# Changes to a minibinder against a PIN domain protein

The target is a PIN domain-containing protein from Streptosporangiaceae.

Target sequence: MTLPPLILDTGILTELGRGDLNLMEMIARWDEQGQPMVISAVAIAAASRDYGSKDSADLLLGITTMDQITVAGLREAEHGVVLASALNQTGLDWGDAHVAALADTSVCPILTLDGSQWTQAARAFDEPLHIIEIADPPDH

Starting binder sequence: MIIRIERDDNVVLIKAPLTKELIDNFIELVKFLFSPEMKEFLKDLDGSVEIDIEAELKKILKR

Co-folded model of the target and the binder:
Amino acid sequence: MTLPPLILDTGILTELGRGDLNLMEMIARWDEQGQPMVISAVAIAAASRDYGSKDSADLLLGITTMDQITVAGLREAEHGVVLASALNQTGLDWGDAHVAALADTSVCPILTLDGSQWTQAARAFDEPLHIIEIADPPDH
Amino acid sequence: MIIRIERDDNVVLIKAPLTKELIDNFIELVKFLFSPEMKEFLKDLDGSVEIDIEAELKKILKR
């Protein structure tokens, strides 16, 4: 059985570029373990616009070179039309709209820090979206 | 490890804590969540459920 790729949403990318050590360790361990991961090129653009720092964008780009990470772009004209439909139907920003389009097409889970945004967006699709929300452990 | 699965209309939301247990066992969690048995369970789920992943993995190993 081939593992389904895990699609990283824009919020995950934003925190990776900011240098969140716990998330970076998580991604590195999953890469070492052979978990395929997909990153939207549009989500990279969205996260990079928020940084205001070349160092953060460079860190994110370095992360995308890991063995199990594939960057998905807009390689065909049809990809642009699908993205536009996702934008209109979900109301998500461009990066996460592309993440949604990728997940719907491939039936792959989306990794997020904020599952509530995906609950609303999932209404746009015929098949259920699978959302994995990573939460901080409770304080001690 | 306890995960919470919520089914609401067109979303299957899996809430998992960011712990060393999750990081170390993630691939087995994904295999479990996308297994045929889990797909059948989720078709009828309306609401939420908490699942003890260690207990479910022990059941698989006994088979």
């Amino acid at each position: 059985m081939t593992l389904p790729p895990l699609i990283l949403d824009t919020g995950i990318l934003t925190e990776l570029g900011r240098g969140d050590l716990n998330l970076m360790e998580m991604i590195a361990r999953w890469d070492e373990q052979g978990q395929p991961m997909v990153i939207s090129a549009v989500a990279i653009a969205a996260a990079s616009r928020d940084y205001g720092s070349k160092d953060s964008a460079d860190l994110l780009l370095g992360i995308t070179t890991m063995d199990q990470i594939t960057v998905a772009g807009l390689r065909e004209a049809e990809h642009g039309v699908v993205l536009a439909s996702a934008l209109n139907q979900t109301g998500l920003d461009w990066g996460d709209a592309h993440v949604a389009a990728l997940a719907d097409t491939s039936v792959c889970p989306i990794l997020t820090l904020d599952g509530s945004q995906w609950t609303q967006a999932a209404r746009a699709f015929d098949e259920p979206l699978h959302i994995i929300e990573i939460a901080d452990p409770p304080d001690h | 490890m306890i995960i919470r699965i919520e089914r609401d209309d067109n979303v299957v939301l899996i809430k998992a804590p960011l712990t060393k247990e999750l990081i170390d066992n993630f691939i087995e969690l994904v295999k479990f969540l996308f297994s045929p048995e889990m797909k059948e369970f989720l078709k009828d789920l309306d609401g939420s459920v908490e699942i003890d992943i260690e207990a479910e993995l022990k059941k698989i190993l006994k088979r």

All structures, and every verdict on whether a change strengthens, weakens or preserves binding, are computed rather than measured.

Round 1. The starting binder is our first template, and we change Pro17 to Phe and Phe34 to Tyr. The proline grazes target Ala135, while Phe34, on the binder's helix, rests against target Pro4, Pro109 and His130. The pair is predicted to boost binding and enters the template. Phe17 covers target Ala135, Pro137 and Pro138, and Tyr34 reaches target Met1 and hydrogen-bonds to His130. Either the ring-on-proline packing or the added hydroxyl could be responsible.

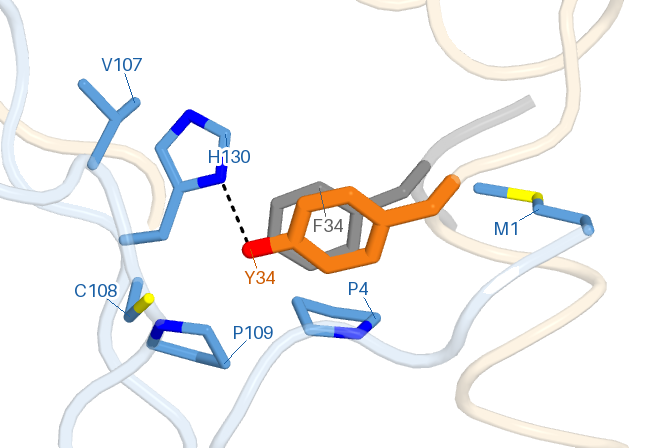
Phe34 to Tyr near target Pro4, Pro109 and His130, with the old side chain gray, the new one orange and target residues blue. These views use one predicted model apiece and draw its polar contacts as dashes; only those that persist from model to model count as bonds in the text.

Round 2. Ile14 to Tyr comes with Phe26 to Asp. Ile14, on the binder's second strand, touches target Ile132, as does Phe26, which also meets target Leu6, Trp30 and Gln35. The combination is predicted to be harmful and is dropped. Tyr14 hydrogen-bonds to target His130, which binder Tyr34 releases, and Asp26 keeps only target Trp30. Competition for the histidine and charge in a greasy site are both plausible costs.

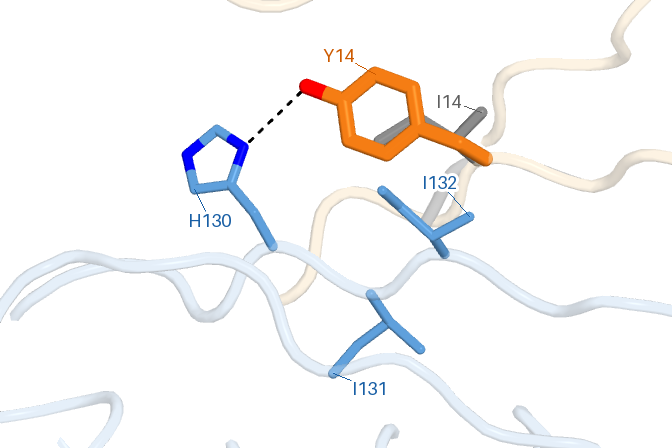
Ile14 to Tyr beside target His130, Ile131 and Ile132.

Round 3. Leu13 to Met and Ala16 to Gly both alter the second strand, where the leucine contacts target Ile131 and the alanine's backbone pairs with target Glu133 and Ala135. This is predicted to diminish binding, so the template stands. Met13 adds target Gly115 and the pairing survives, but glycine's flexibility may destabilize the strand.

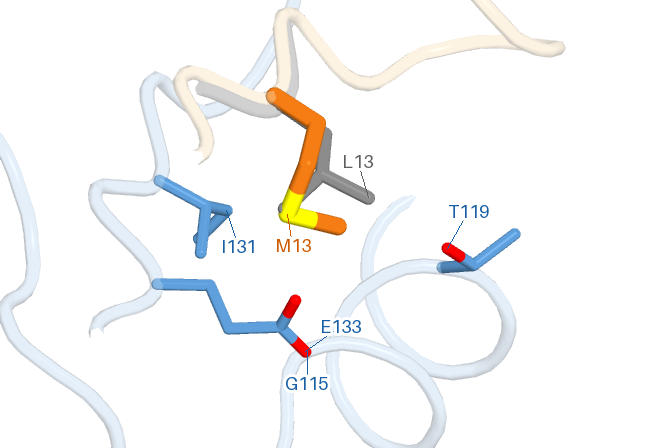
Leu13 to Met near target Gly115 and Ile131.

Round 4. Next come Phe17 to Ile and Leu22 to Ile. The ring lies across target Ala135, Pro137 and Pro138, and the leucine brushes target Trp30 and Ile134. Together they are predicted to be harmful, and neither is kept. Ile17 holds only Pro137, and Ile22 just skims Trp30. Lost ring surface may matter, as may a beta-branched residue in the helix.

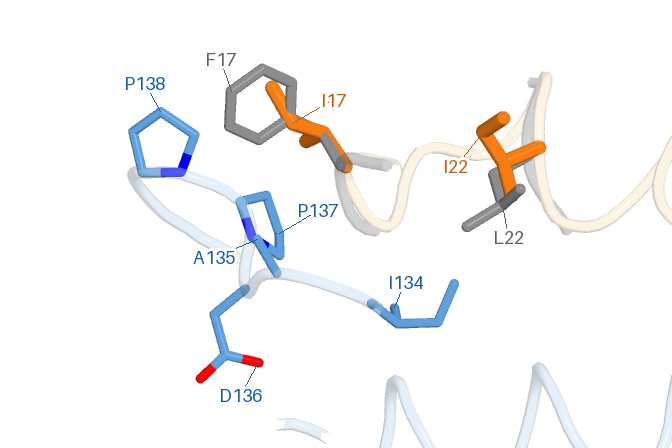
Phe17 to Ile and Leu22 to Ile, with target Ile134 through Pro138.

Round 5. Lys15 to Ala shortens a side chain lying along target Glu133, and Ile23 to Thr replaces one resting on target Met26 and Arg29. The pair is predicted to diminish binding and is set aside. Thr23 keeps the same partners, while Ala15 hardly reaches Glu133. Both offer less nonpolar surface, which may be the cost.

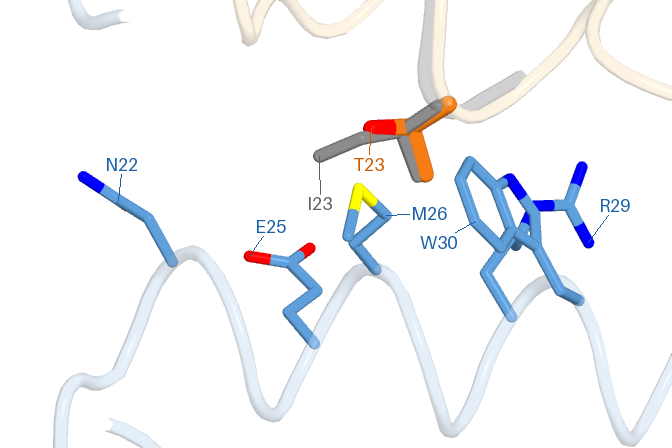
Ile23 to Thr near target Met26, Arg29 and Trp30.

Round 6. In the helix we try Leu22 to Gly and Ile27 to Arg. The leucine lightly touches target Trp30 and Ile134, and the isoleucine sits among target Leu3, Gln33 and Gln35. These changes are predicted to be severely harmful and are discarded. The binder cannot be placed reliably, leaving no contacts to interpret, though glycine could well weaken the helix.

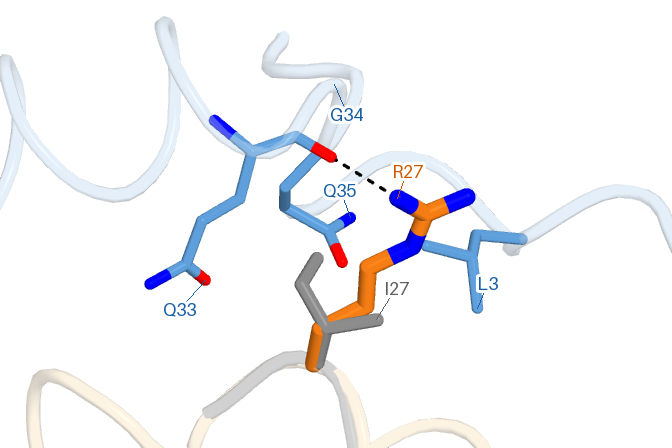
Ile27 to Arg, with target Leu3, Gln33 and Gln35.

Round 7. Asn10 to Val and Leu18 to Met affect the loops flanking the second strand. The asparagine hydrogen-bonds to the backbone of target Phe125, and the leucine contacts target Met26 and Ile134. This is predicted to diminish binding, leaving the template unchanged. Valine cannot make that hydrogen bond, and Met18 trades Ile134 for target Asn22 and Leu23. Either difference could contribute.

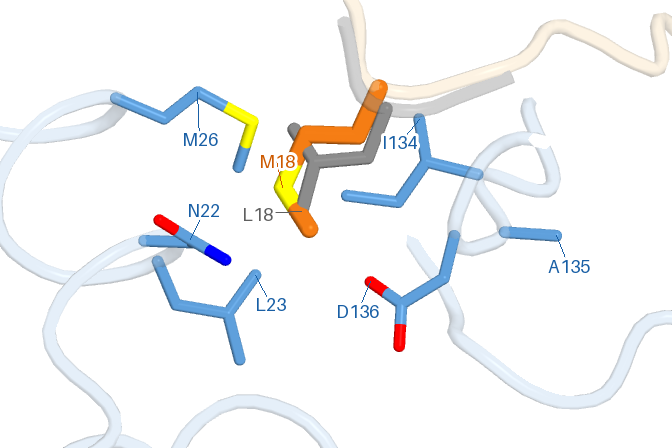
Leu18 to Met among target Asn22, Leu23, Met26 and Ile134.

Round 8. We pair Lys15 to Arg, next to target Glu133, with Ile27 to Val, against target Leu3, Gln33 and Gln35. The changes are predicted to be harmless, without a clear gain, and are not adopted. Arg15 forms a salt bridge with Glu133, while Val27 lets go of Gln35. Both effects may be small, or they may cancel.

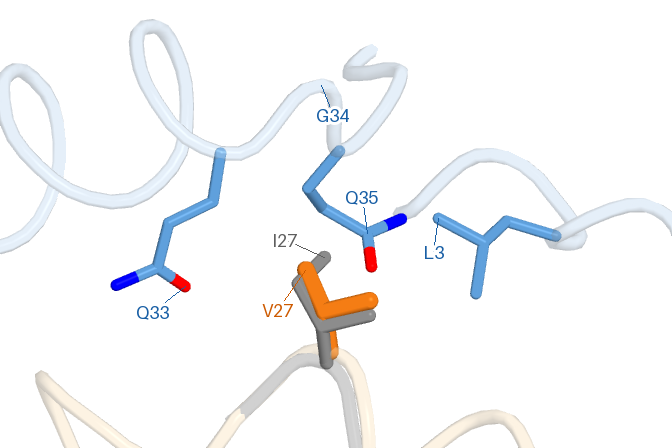
Ile27 to Val near target Leu3, Gln33 and Gln35.

Round 9. Lys15 to Glu and Ile27 to Arg revisit the lysine on target Glu133 and the isoleucine on target Leu3, Gln33 and Gln35. The pair is predicted to be harmful and is left out. Glu15 probably repels Glu133, while Arg27 keeps Leu3 and hydrogen-bonds to the Gln33 backbone. The drop is milder than in round 6, which also had Arg27, suggesting that Gly22 contributed there.

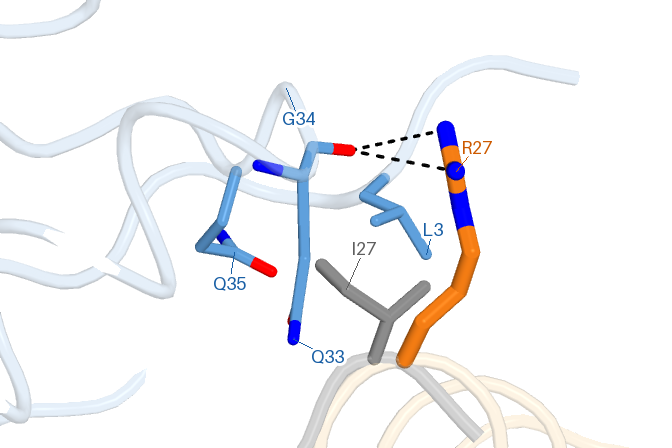
Ile27 to Arg beside target Leu3 and Gln33 through Gln35.

Round 10. Now we combine Ala16 to Gly with Phe17 to Trp. The alanine pairs with the target's strand, and the phenylalanine covers target Ala135, Pro137 and Pro138. This is predicted to diminish binding sharply, and the template stays. The pairing persists and Trp17 even adds target Asp136, so the contacts explain little. Gly16 has now appeared in two setbacks, though never alone.

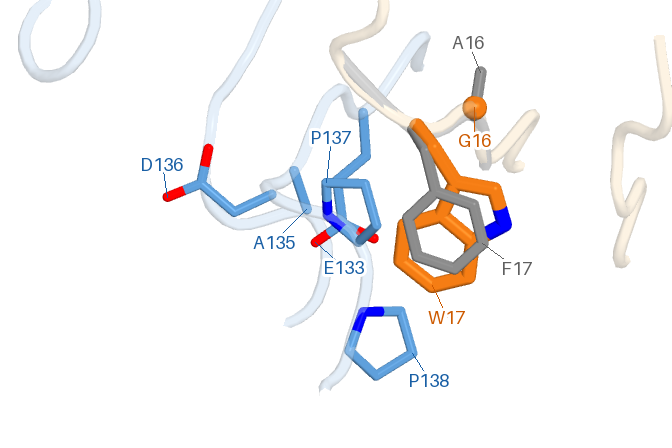
Phe17 to Trp and Ala16 to Gly, with target Glu133 and Ala135 through Pro138.

Round 11. Val12 to Ile enlarges a strand residue resting on target His130, and Ile23 to Lys replaces the helix residue against target Met26 and Arg29. The pair is predicted to be helpful, and both join the template. Ile12 keeps the same partners, while Lys23 hydrogen-bonds to target Asn22 and forms a salt bridge with target Glu25. Elsewhere, binder Asp8 hydrogen-bonds to target Thr119, and binder Asp9 pairs with target Arg123. The gain could arise in either region.

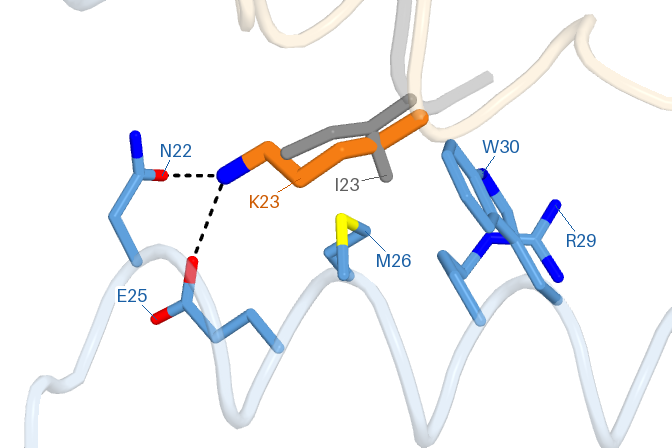
Ile23 to Lys near target Asn22, Glu25 and Met26.

Round 12. Lys23 to Ile removes the side chain engaging target Asn22 and Glu25, and Ser35 to Thr alters a loop residue with no lasting target contact. The result is predicted to be harmless, and the template retains Lys23 and Ser35. Ile23 returns to target Met26 and Arg29, and Thr35 grazes target Met1. The lysine's salt bridge thus seems dispensable, hinting that Ile12 mattered in round 11.

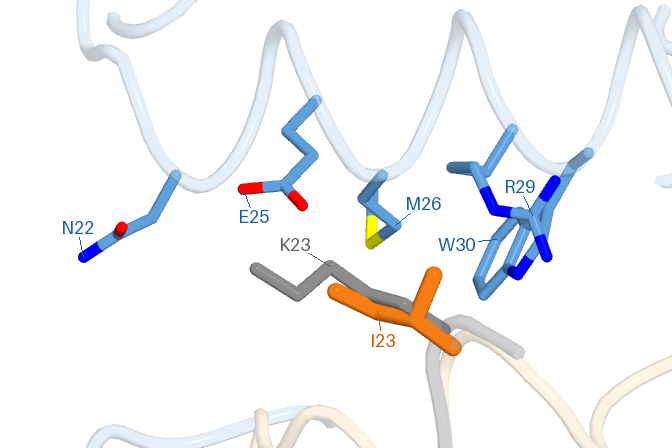
Lys23 to Ile near target Glu25, Met26 and Arg29.

Round 13. We change Leu22 to Asn, at the edge of target Trp30 and Ile134, and Ile27 to Leu, among target Leu3, Gln33 and Gln35. This is predicted to diminish binding greatly, and neither carries forward. Leu27 keeps those partners, while binder Asn22 makes no stable target contact. As in round 6, losing Leu22 may disturb how the helix is supported.

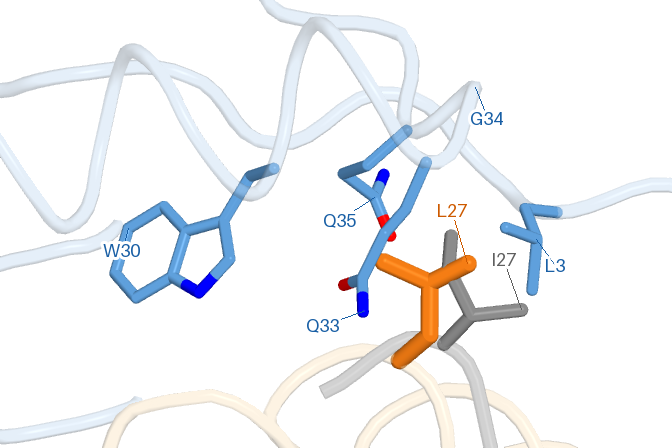
Ile27 to Leu beside target Leu3, Gln33 and Gln35.

Round 14. Arg7 to Ile, on the first strand, accompanies Ile12 to Ser. The arginine just reaches target Pro128, and Ile12 leans on target His130. The pair is predicted to be very harmful and is dropped. Ser12 keeps its backbone pairing and His130, but Ile7 sits clear of the target, and binder Asp8 and Asp9 lose their polar links. The turn between the strands may have shifted.

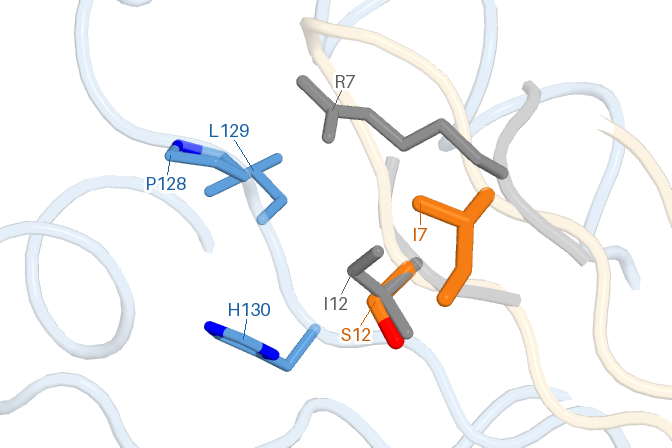
Ile12 to Ser and Arg7 to Ile, with target Pro128, Leu129 and His130.

Round 15. Phe26 to Ile and Ile27 to Val shrink neighboring helix residues. The first touches target Leu6, Trp30, Gln35 and Ile132, and the second target Leu3, Gln33 and Gln35. Together they are predicted to boost binding and become part of the template. Ile26 gives up Ile132, but its backbone hydrogen-bonds to Gln33, a bond position 27 loses, and the backbone of binder Leu22 now bonds to Trp30. Smaller nonpolar side chains may let the helix seat better.

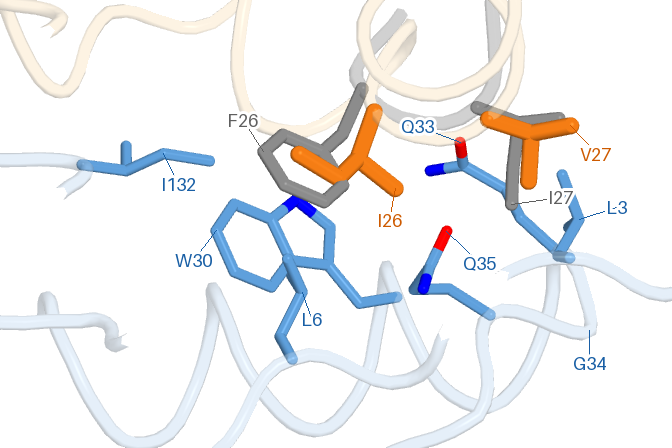
Phe26 to Ile and Ile27 to Val among target Leu3, Leu6, Trp30, Gln33 and Gln35.

Round 16. Asn10 to Lys replaces a residue hydrogen-bonded to the backbones of target Ala122 and Phe125, and Ile14 to Met replaces one lying on target Ile132. This is predicted to be harmful, so the template holds. Met14 keeps its contacts and Lys10 bonds to the backbones of target Phe125 and Asp126, but binder Asp9 loses its salt bridge to target Arg123. A positive charge beside that arginine may be unwelcome.

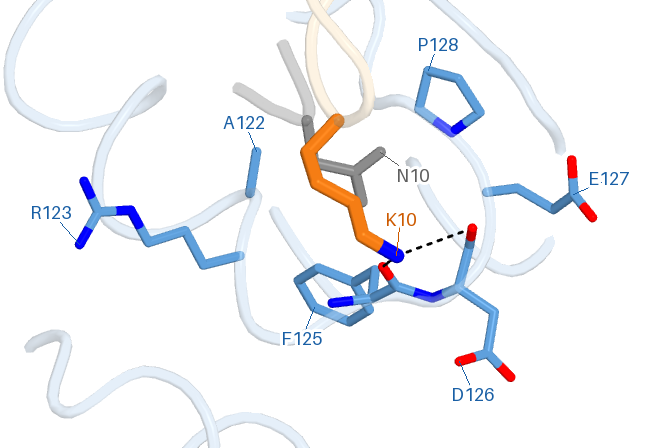
Asn10 to Lys near target Ala122, Arg123, Phe125 and Asp126.

The best design is the round 15 template, predicted to bind far better than the start. It carries Val12 to Ile, Pro17 to Phe, Ile23 to Lys, Phe26 to Ile, Ile27 to Val and Phe34 to Tyr.

Final binder sequence: MIIRIERDDNVILIKAFLTKELKDNIVELVKFLYSPEMKEFLKDLDGSVEIDIEAELKKILKR

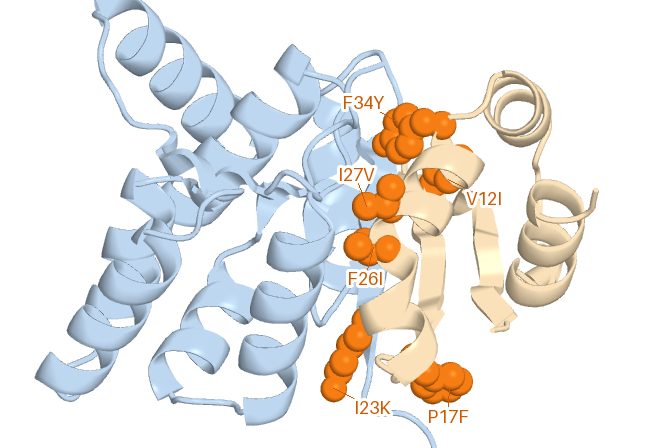
The final complex, with the target pale blue, the binder pale orange and side chains that differ from the start as orange spheres.

The predictions favor a binder that pairs its backbone, from residues 10 to 18, with target Leu129 through Ala135. Along that stretch they prefer a hydrogen-bonding Asn10, branched nonpolar residues at 12 and 14, Lys or Arg at 15 beside target Glu133, Ala16, and Phe17 against the target's prolines. Just upstream, binder Asp8 and Asp9 supply polar links.

On the binder's helix, they favor Leu22, compact nonpolar residues at 26 and 27 facing target Leu3, Leu6 and Trp30, and Tyr34 by target His130. Position 23 accepts Lys or Ile. They argue against glycine at 16 or 22, small polar residues at 12 or 22, and acids at 15 or 26. Because changes always came in pairs, each single-position preference remains an inference.